The starting design is a nanobody that lays its largely hydrophobic CDR3 loop across a type II toxin-antitoxin system RatA family toxin.

Target sequence: MITRHSERLRVRHAPSDVFELVSDVERYPEFIPYLTTLRILAQETRGESRVFVAEAVARYRIARERFVTRVVADPTALRVSVNLVEGPFHVLRNVWQMSEREDGSTAIDFELEFQFNNMVLDMLVRANKQRAVQMMIGLFVSEADRRYPVVGNAG

Starting nanobody: QVQLVETGGGLVQAGGSLRLSCAASGNIADLVSMGWYRQAPGKQRELVAAIISDGSTKYADSVQGRFTISRDNAKNAVYLQMNSLTPEDTAVYFCNALELLNLIFLLIENYWGQGTQVTVSS

In silico complex, binder last:
Amino acid sequence: MITRHSERLRVRHAPSDVFELVSDVERYPEFIPYLTTLRILAQETRGESRVFVAEAVARYRIARERFVTRVVADPTALRVSVNLVEGPFHVLRNVWQMSEREDGSTAIDFELEFQFNNMVLDMLVRANKQRAVQMMIGLFVSEADRRYPVVGNAG
Amino acid sequence: QVQLVETGGGLVQAGGSLRLSCAASGNIADLVSMGWYRQAPGKQRELVAAIISDGSTKYADSVQGRFTISRDNAKNAVYLQMNSLTPEDTAVYFCNALELLNLIFLLIENYWGQGTQVTVSS
Repeated sequence: MITRHSERLRVRHAPSDVFELVSDVERYPEFIPYLTTLRILAQETRGESRVFVAEAVARYRIARERFVTRVVADPTALRVSVNLVEGPFHVLRNVWQMSEREDGSTAIDFELEFQFNNMVLDMLVRANKQRAVQMMIGLFVSEADRRYPVVGNAG
Repeated sequence: QVQLVETGGGLVQAGGSLRLSCAASGNIADLVSMGWYRQAPGKQRELVAAIISDGSTKYADSVQGRFTISRDNAKNAVYLQMNSLTPEDTAVYFCNALELLNLIFLLIENYWGQGTQVTVSS
């Protein structure tokens, strides 16, 4: 069974800054704990979009996971799409859709679909998906605060 | 640094029942799943049943409705009640525990017991 999660949230940074952060995957190891390497295996330009294949390795103690994904970063649409190439999933799809709010801040429509090959891990993530997504988004928001000016109304 | 000790295997007639027990000891605070896998001769190890920390369970299709996993938090033990056994259930049954090290990347550590033989005669 494929698990789906959608969430809409607001980030007090400009949409172009948020897009830059999310699409700049090679810098993810700088701020995402346990992610030890990320490298681009292949890339091309398709119209205005960048299309690249990224390999990520996460490690802690003896545990190790390796993921290969195909990323499409569309700066006109302010959209970053991620699909599985290789990893511990049967299905993995992730979409970050940014849009500008009236106060100059960003609305993010976040979509996630997954099914793990391992049934127990699939059950664990399904039971904790909201917390996992909030943890990941929190890392991005914290990094955005470090890199970019705060914009938009405080409320 | 988790030790798992299984008991309860044996020989049983088809249609019979057995109850497997597994006790966990050591650094058990971070275990998020306990469960049972089995391996029949010439086959790969397969999930039988698991229970996660919120009480949710998963069963293999072949055992659904016949087997029941339960957990005793006070004893740090997991049990597998196996009913309506058939010769196809003959296998070595292994207790498994999972420590979750990182949820975002699913960094896990597996712990395994030594296994207990279950033999179902026709």

Residues are numbered sequentially along each chain, not by an antibody scheme. In CDR3, Phe105 nestles among target Ile32, Leu35, Ala58 and Phe67, Leu107 lies along the target's stretch from Ala58 to Glu65, and Glu99 and Glu109 form salt bridges with target Arg61. CDR1, CDR2 and framework Leu47 cover a helical target patch made of Met119, Val120, Met123 and Leu124. All structures and binding changes here are computational predictions, not experimental observations.

What does D54N+K58L do in CDR2? The variant comes out ahead in the prediction, and both swaps are kept. Leu58 retains the lysine's contacts with target Met119 and Met123 and adds Val120, while Asn54, like the aspartate, only grazes target Ala127. Leucine plausibly suits this nonpolar patch, but the swaps came together, so neither can claim the gain.

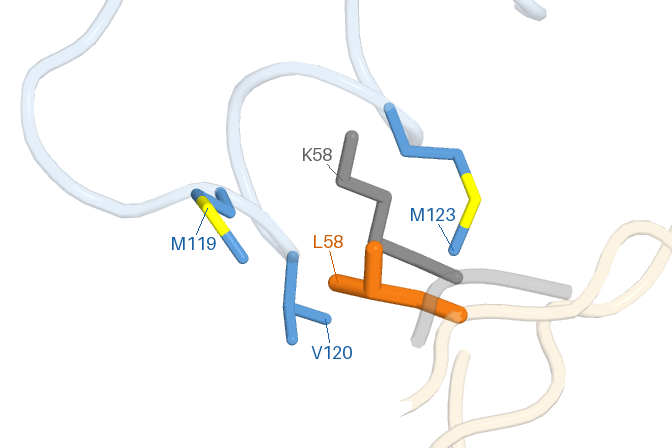
K58L beside target Met119, Val120 and Met123, with the old side chain gray, the new one orange and target residues blue. These views use one predicted model apiece and draw its polar contacts as dashes; the discussion ignores those that don't recur across predictions.

How does L101F+F105Y fare in CDR3? The modelled interface deteriorates, and the pair is dropped. Phe101 reaches target Arg61 and Ala63 as well as the leucine's partner, Tyr60, and Tyr105 keeps the phenylalanine's nonpolar neighbours. Burying a hydroxyl there may be costly, or the ring at 101 may crowd its surroundings. Added contacts do not guarantee a better fit.

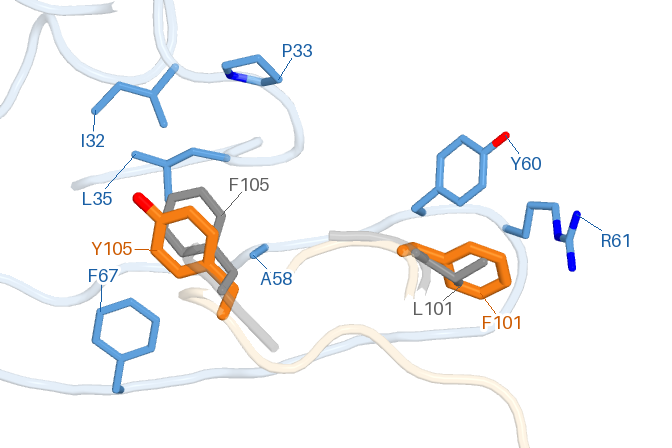
L101F+F105Y with target Ile32, Pro33, Leu35, Ala58, Tyr60, Arg61 and Phe67.

What follows when I108V trims one carbon from CDR3? The modelled interface improves, and Val108 joins the best design so far. Either side chain rests on target Leu121. Nearby, binder Leu103 gains target Met135 and binder Leu106 gains Leu121, while binder Leu107 leaves target Tyr34. The smaller residue may let the loop settle differently.

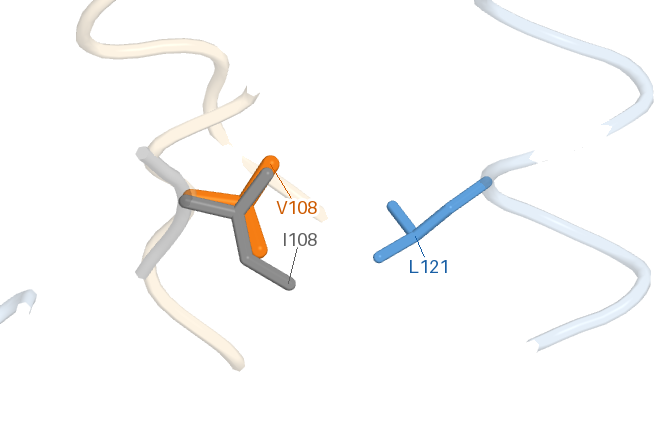
I108V next to target Leu121.

What about L98M, at the base of CDR3? It comes out behind in the prediction, so Leu98 stays. The leucine only brushes target Val120 and Leu121, whereas the longer methionine sits against both, and binder Leu107 regains target Tyr34. These contacts do not explain the setback.

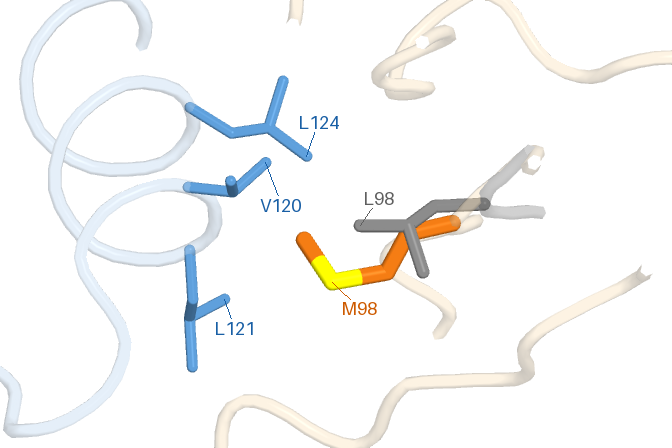
L98M with target Val120, Leu121 and Leu124.

How does V32S+E109K, spanning CDR1 and CDR3, compare? The modelled interface deteriorates, and neither swap is kept. Ser32 gives up most of the valine's contact with target Leu124, and Lys109 loses the glutamate's light touch on target Arg61 and Ile62. Binder Leu100 gains Leu124, and binder Leu106 trades target Leu121 for Phe89. A positive charge near Arg61 is a plausible cost, though its effect cannot be separated from the serine's.

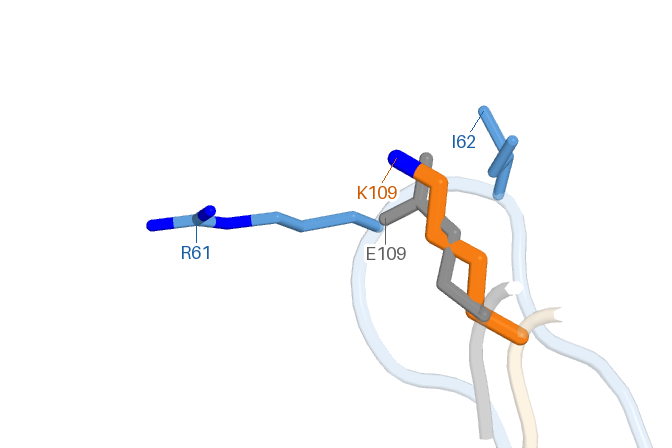
E109K with target Arg61 and Ile62.

Does removing a CDR1 side chain with D30G matter? The prediction is about level, and Asp30 remains. Neither residue holds a steady contact with the target in this setting, so there is probably little to lose or gain.

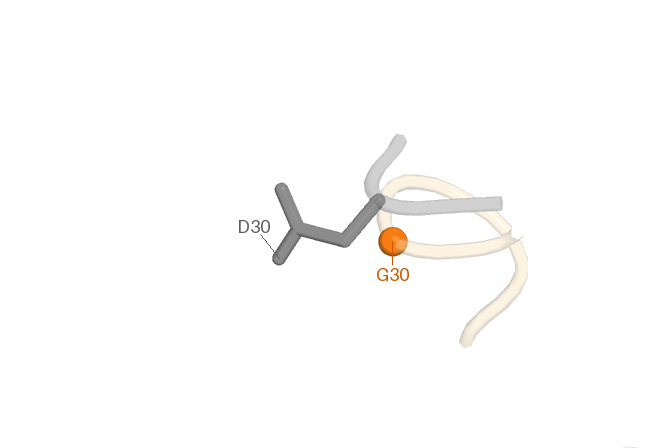
D30G, with no target residue near enough to draw.

What happens when V32I+V108I enlarges a valine in both CDR1 and CDR3? This variant comes out far behind in the prediction and is discarded. Binder Ile32 still meets target Leu124, and Ile108 still meets target Leu121, but binder Leu103 loses target Met135. Undoing the earlier gain at 108 probably accounts for part of the drop; the share due to position 32 is unknown.

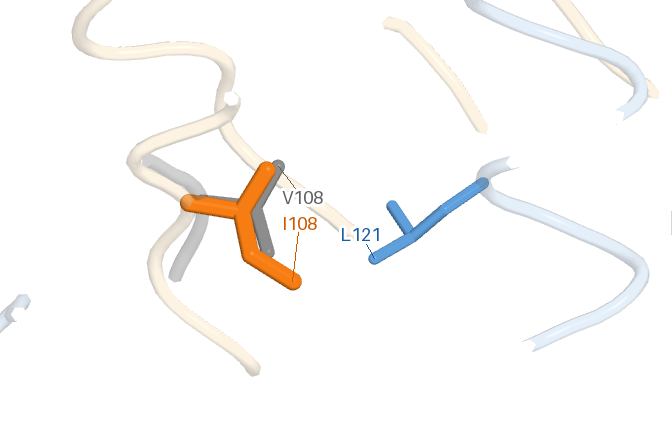
V108I next to target Leu121.

Where does L58V+L106G, shrinking side chains in CDR2 and CDR3, leave the design? The modelled interface is about as good as before, and the pair is not adopted. Val58 keeps target Met119 and Met123 but misses Val120. Leu106 lay against target Phe116, Leu121 and Val125, whereas glycine merely skims Glu65, Phe116 and Leu121. Contacts shift widely: binder Leu98 and Leu103 gain target Val120 and Val125, respectively, while binder Leu107 and Val108 lose target Tyr60 and Leu121. Gains and losses may cancel.

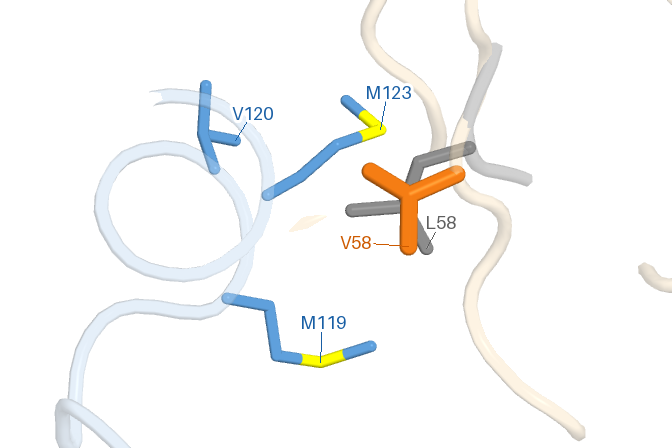
L58V beside target Met119, Val120 and Met123.

What comes of combining two CDR3 swaps already seen, L98M+L106G? The pair comes out ahead in the prediction and is carried forward. Met98 again firms up the contact with target Val120 and Leu121, while Gly106 surrenders the leucine's packing. Binder Leu100 now lies on target Leu124 and Val125, binder Leu31 reaches target Arg131, and binder Val32 eases off Leu124. Since L98M alone fell behind from the same parent, the glycine helps when methionine is present, perhaps by giving the loop room and flexibility to repack.

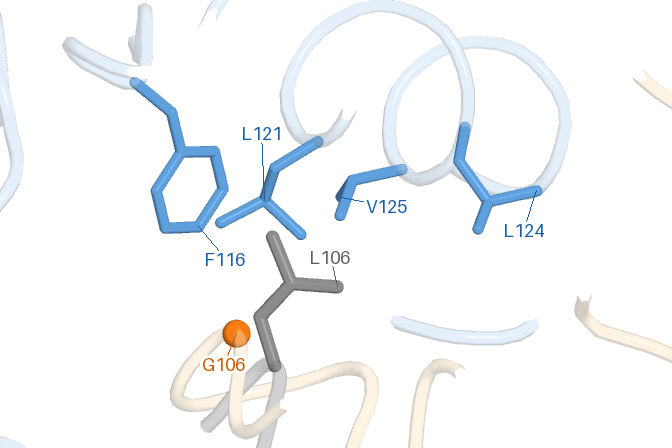
L106G with target Phe116, Leu121, Leu124 and Val125.

What is the effect of Y111R, at the end of CDR3? The prediction hardly moves, so Tyr111 is retained. The tyrosine only grazes target Arg61 and the arginine finds no lasting partner, which suggests a peripheral position.

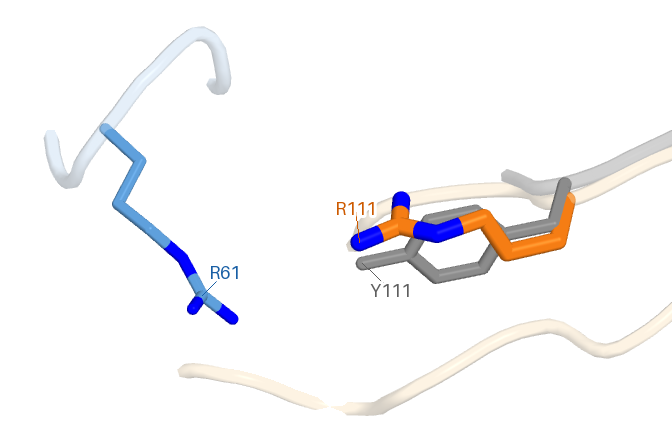
Y111R with target Arg61.

How do polar swaps in CDR1 and CDR2, V32S+S53N, turn out? They come out roughly even in the prediction and are left aside. Binder Val32 now only brushes target Leu124, as does serine, and neither residue at 53 engages the target. Binder Leu31 loses target Arg131 without evident cost.

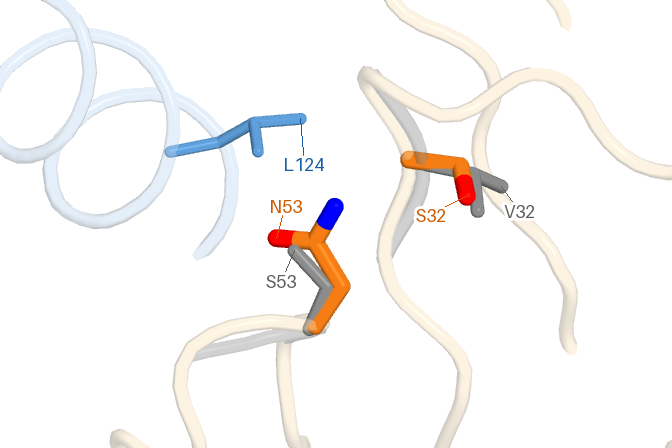
V32S+S53N with target Leu124.

What does S33Y+L101P do across CDR1 and CDR3? The modelled interface deteriorates sharply, and both swaps are rejected. Tyr33 presses on target Val120 and Leu124, which the serine scarcely reached, and Pro101 adds target Tyr34 to the existing Tyr60 contact. New hydrogen bonds form elsewhere, but binder Leu31, Leu58 and Met98 lose target Arg131, Val120 and Leu121, respectively. The bulky tyrosine may displace its neighbours, or proline may constrain the loop unfavourably.

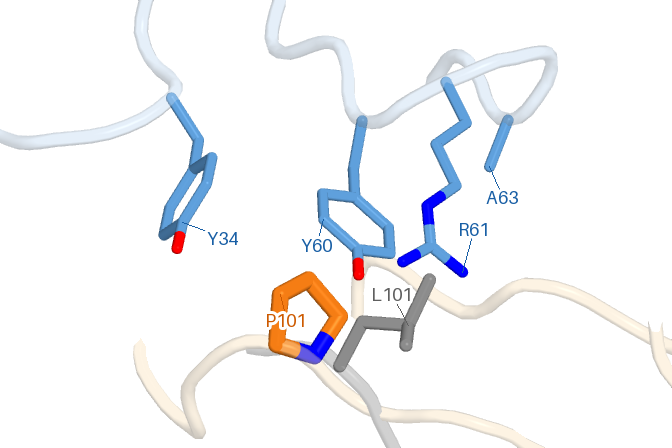
L101P with target Tyr34, Tyr60, Arg61 and Ala63.

How does an aromatic ring in CDR2, L58Y, compare? It draws about level in the prediction, and Leu58 stays. Tyrosine holds target Met119 and Met123 but not Val120, and binder Leu31 slips off target Arg131. Reaching Val120 from this position therefore seems dispensable.

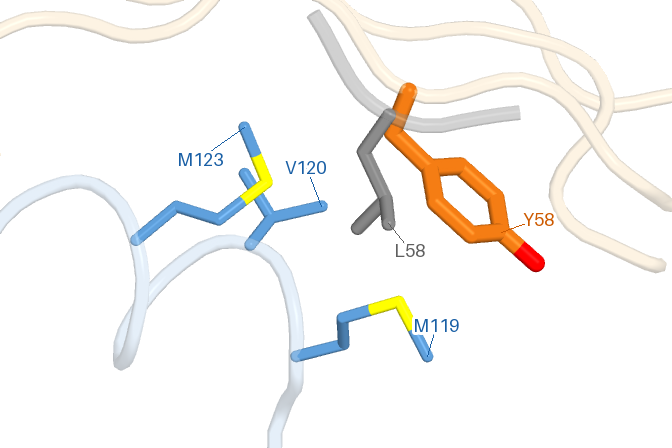
L58Y beside target Met119, Val120 and Met123.

And an aromatic side chain in CDR1, L31W? It comes out behind in the prediction and is not kept. Tryptophan leans on target Arg131 just as leucine did, but binder Leu103 loses that arginine, and the salt bridge from binder Glu99 to target Arg61 disappears. The large indole may disturb how CDR3 sits.

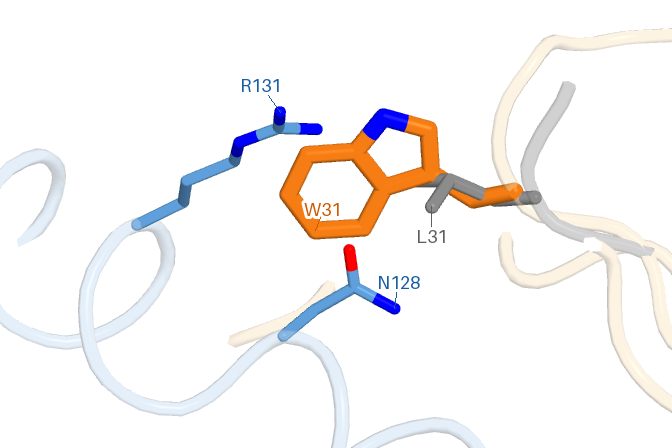
L31W with target Asn128 and Arg131.

What does proline do within CDR3 in L103P? The modelled interface holds about steady, leaving Leu103 in place. Leucine contacts target Asn128, Arg131 and Ala132, while proline contacts Ala132 and Met135. The loop apparently accommodates the ring, with the new nonpolar contact perhaps offsetting those lost.

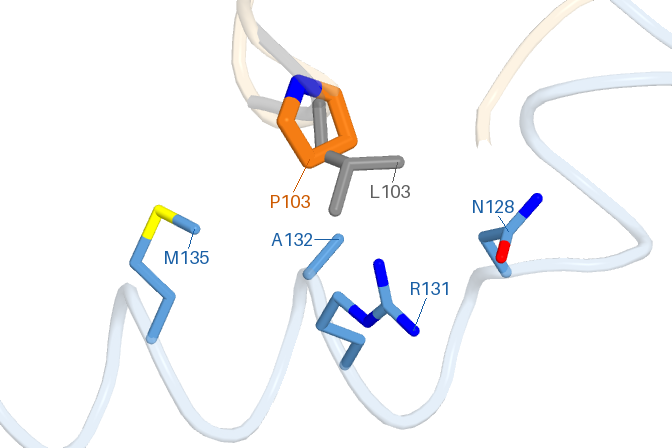
L103P with target Asn128, Arg131, Ala132 and Met135.

Does V32F in CDR1 change the picture? The prediction is much the same, and the valine stays. Despite its size, phenylalanine only skims target Leu124, as valine does, so the extra bulk seems to go unused.

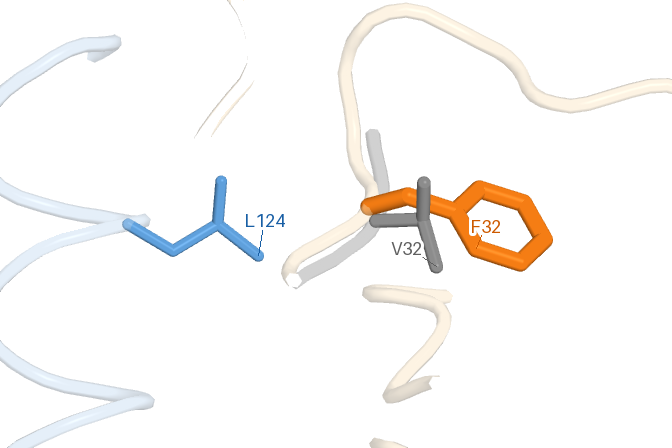
V32F with target Leu124.

How does N54T+L58R fare in CDR2? It comes out about even in the prediction and is not taken up. Thr54 loses the asparagine's faint contact with target Ala127. Arg58 keeps only target Met123 and sits near the like charge of target Arg126, and binder Leu31 loses target Arg131. Binder Leu47 picks up target Met119, which may partly compensate.

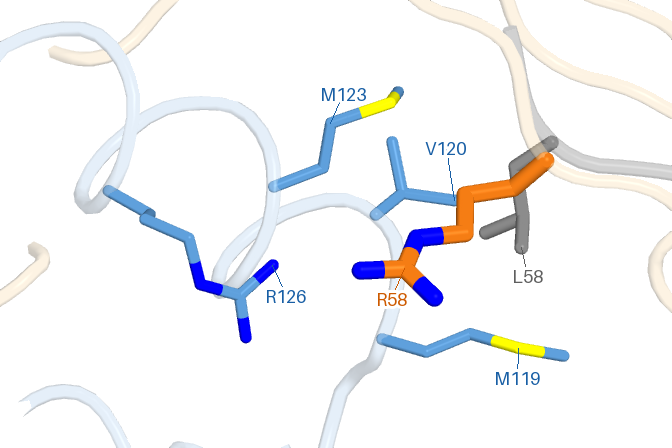
L58R with target Met119, Val120, Met123 and Arg126.

The best design overall carries D54N+K58L+L98M+L106G+I108V. It comes out far ahead of the start in the prediction, and its interface is modelled with confidence.

Final nanobody: QVQLVETGGGLVQAGGSLRLSCAASGNIADLVSMGWYRQAPGKQRELVAAIISNGSTLYADSVQGRFTISRDNAKNAVYLQMNSLTPEDTAVYFCNAMELLNLIFGLVENYWGQGTQVTVSS

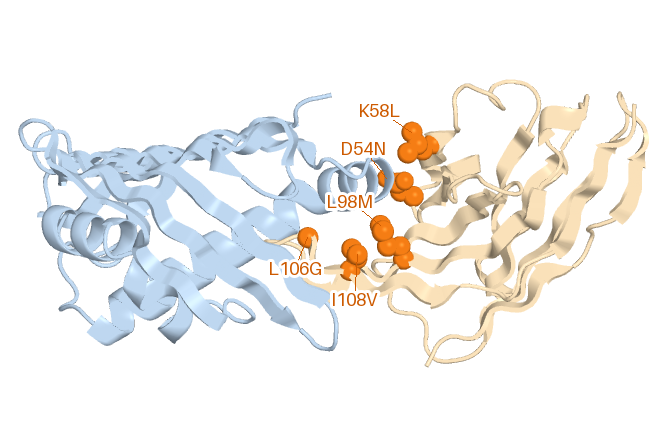
The final complex, with the target pale blue, the binder pale orange and side chains that differ from the start as orange spheres.

Against this target, the predictions favour a hydrophobic CDR3 with acidic residues near the target's arginines. Binder Phe105 occupies a nonpolar pocket, Leu101 rests on target Tyr60, and Leu107 lines the neighbouring strands. Binder Glu99 and Glu109 pair with target Arg61, and in the final model Asp30 pairs with target Arg131, though no variant isolates the value of these bridges. The target's helical surface is met by nonpolar binder side chains: Leu47, Ala50, Ile52, Met98, Leu100 and Val108 around target Val120 to Val125, with Leu31, Leu103 and Ile104 further along.

The predictions also favour leaving CDR3 some room, with valine at 108 and glycine at 106 alongside methionine at 98. Binder position 58 tolerates varied side chains, and 103 accepts proline. They disfavour tryptophan at 31, Met98 while Leu106 remains, and the pairs L101F+F105Y, V32S+E109K and especially V32I+V108I and S33Y+L101P. Added bulk is best judged by what it does to the seating of the whole loop.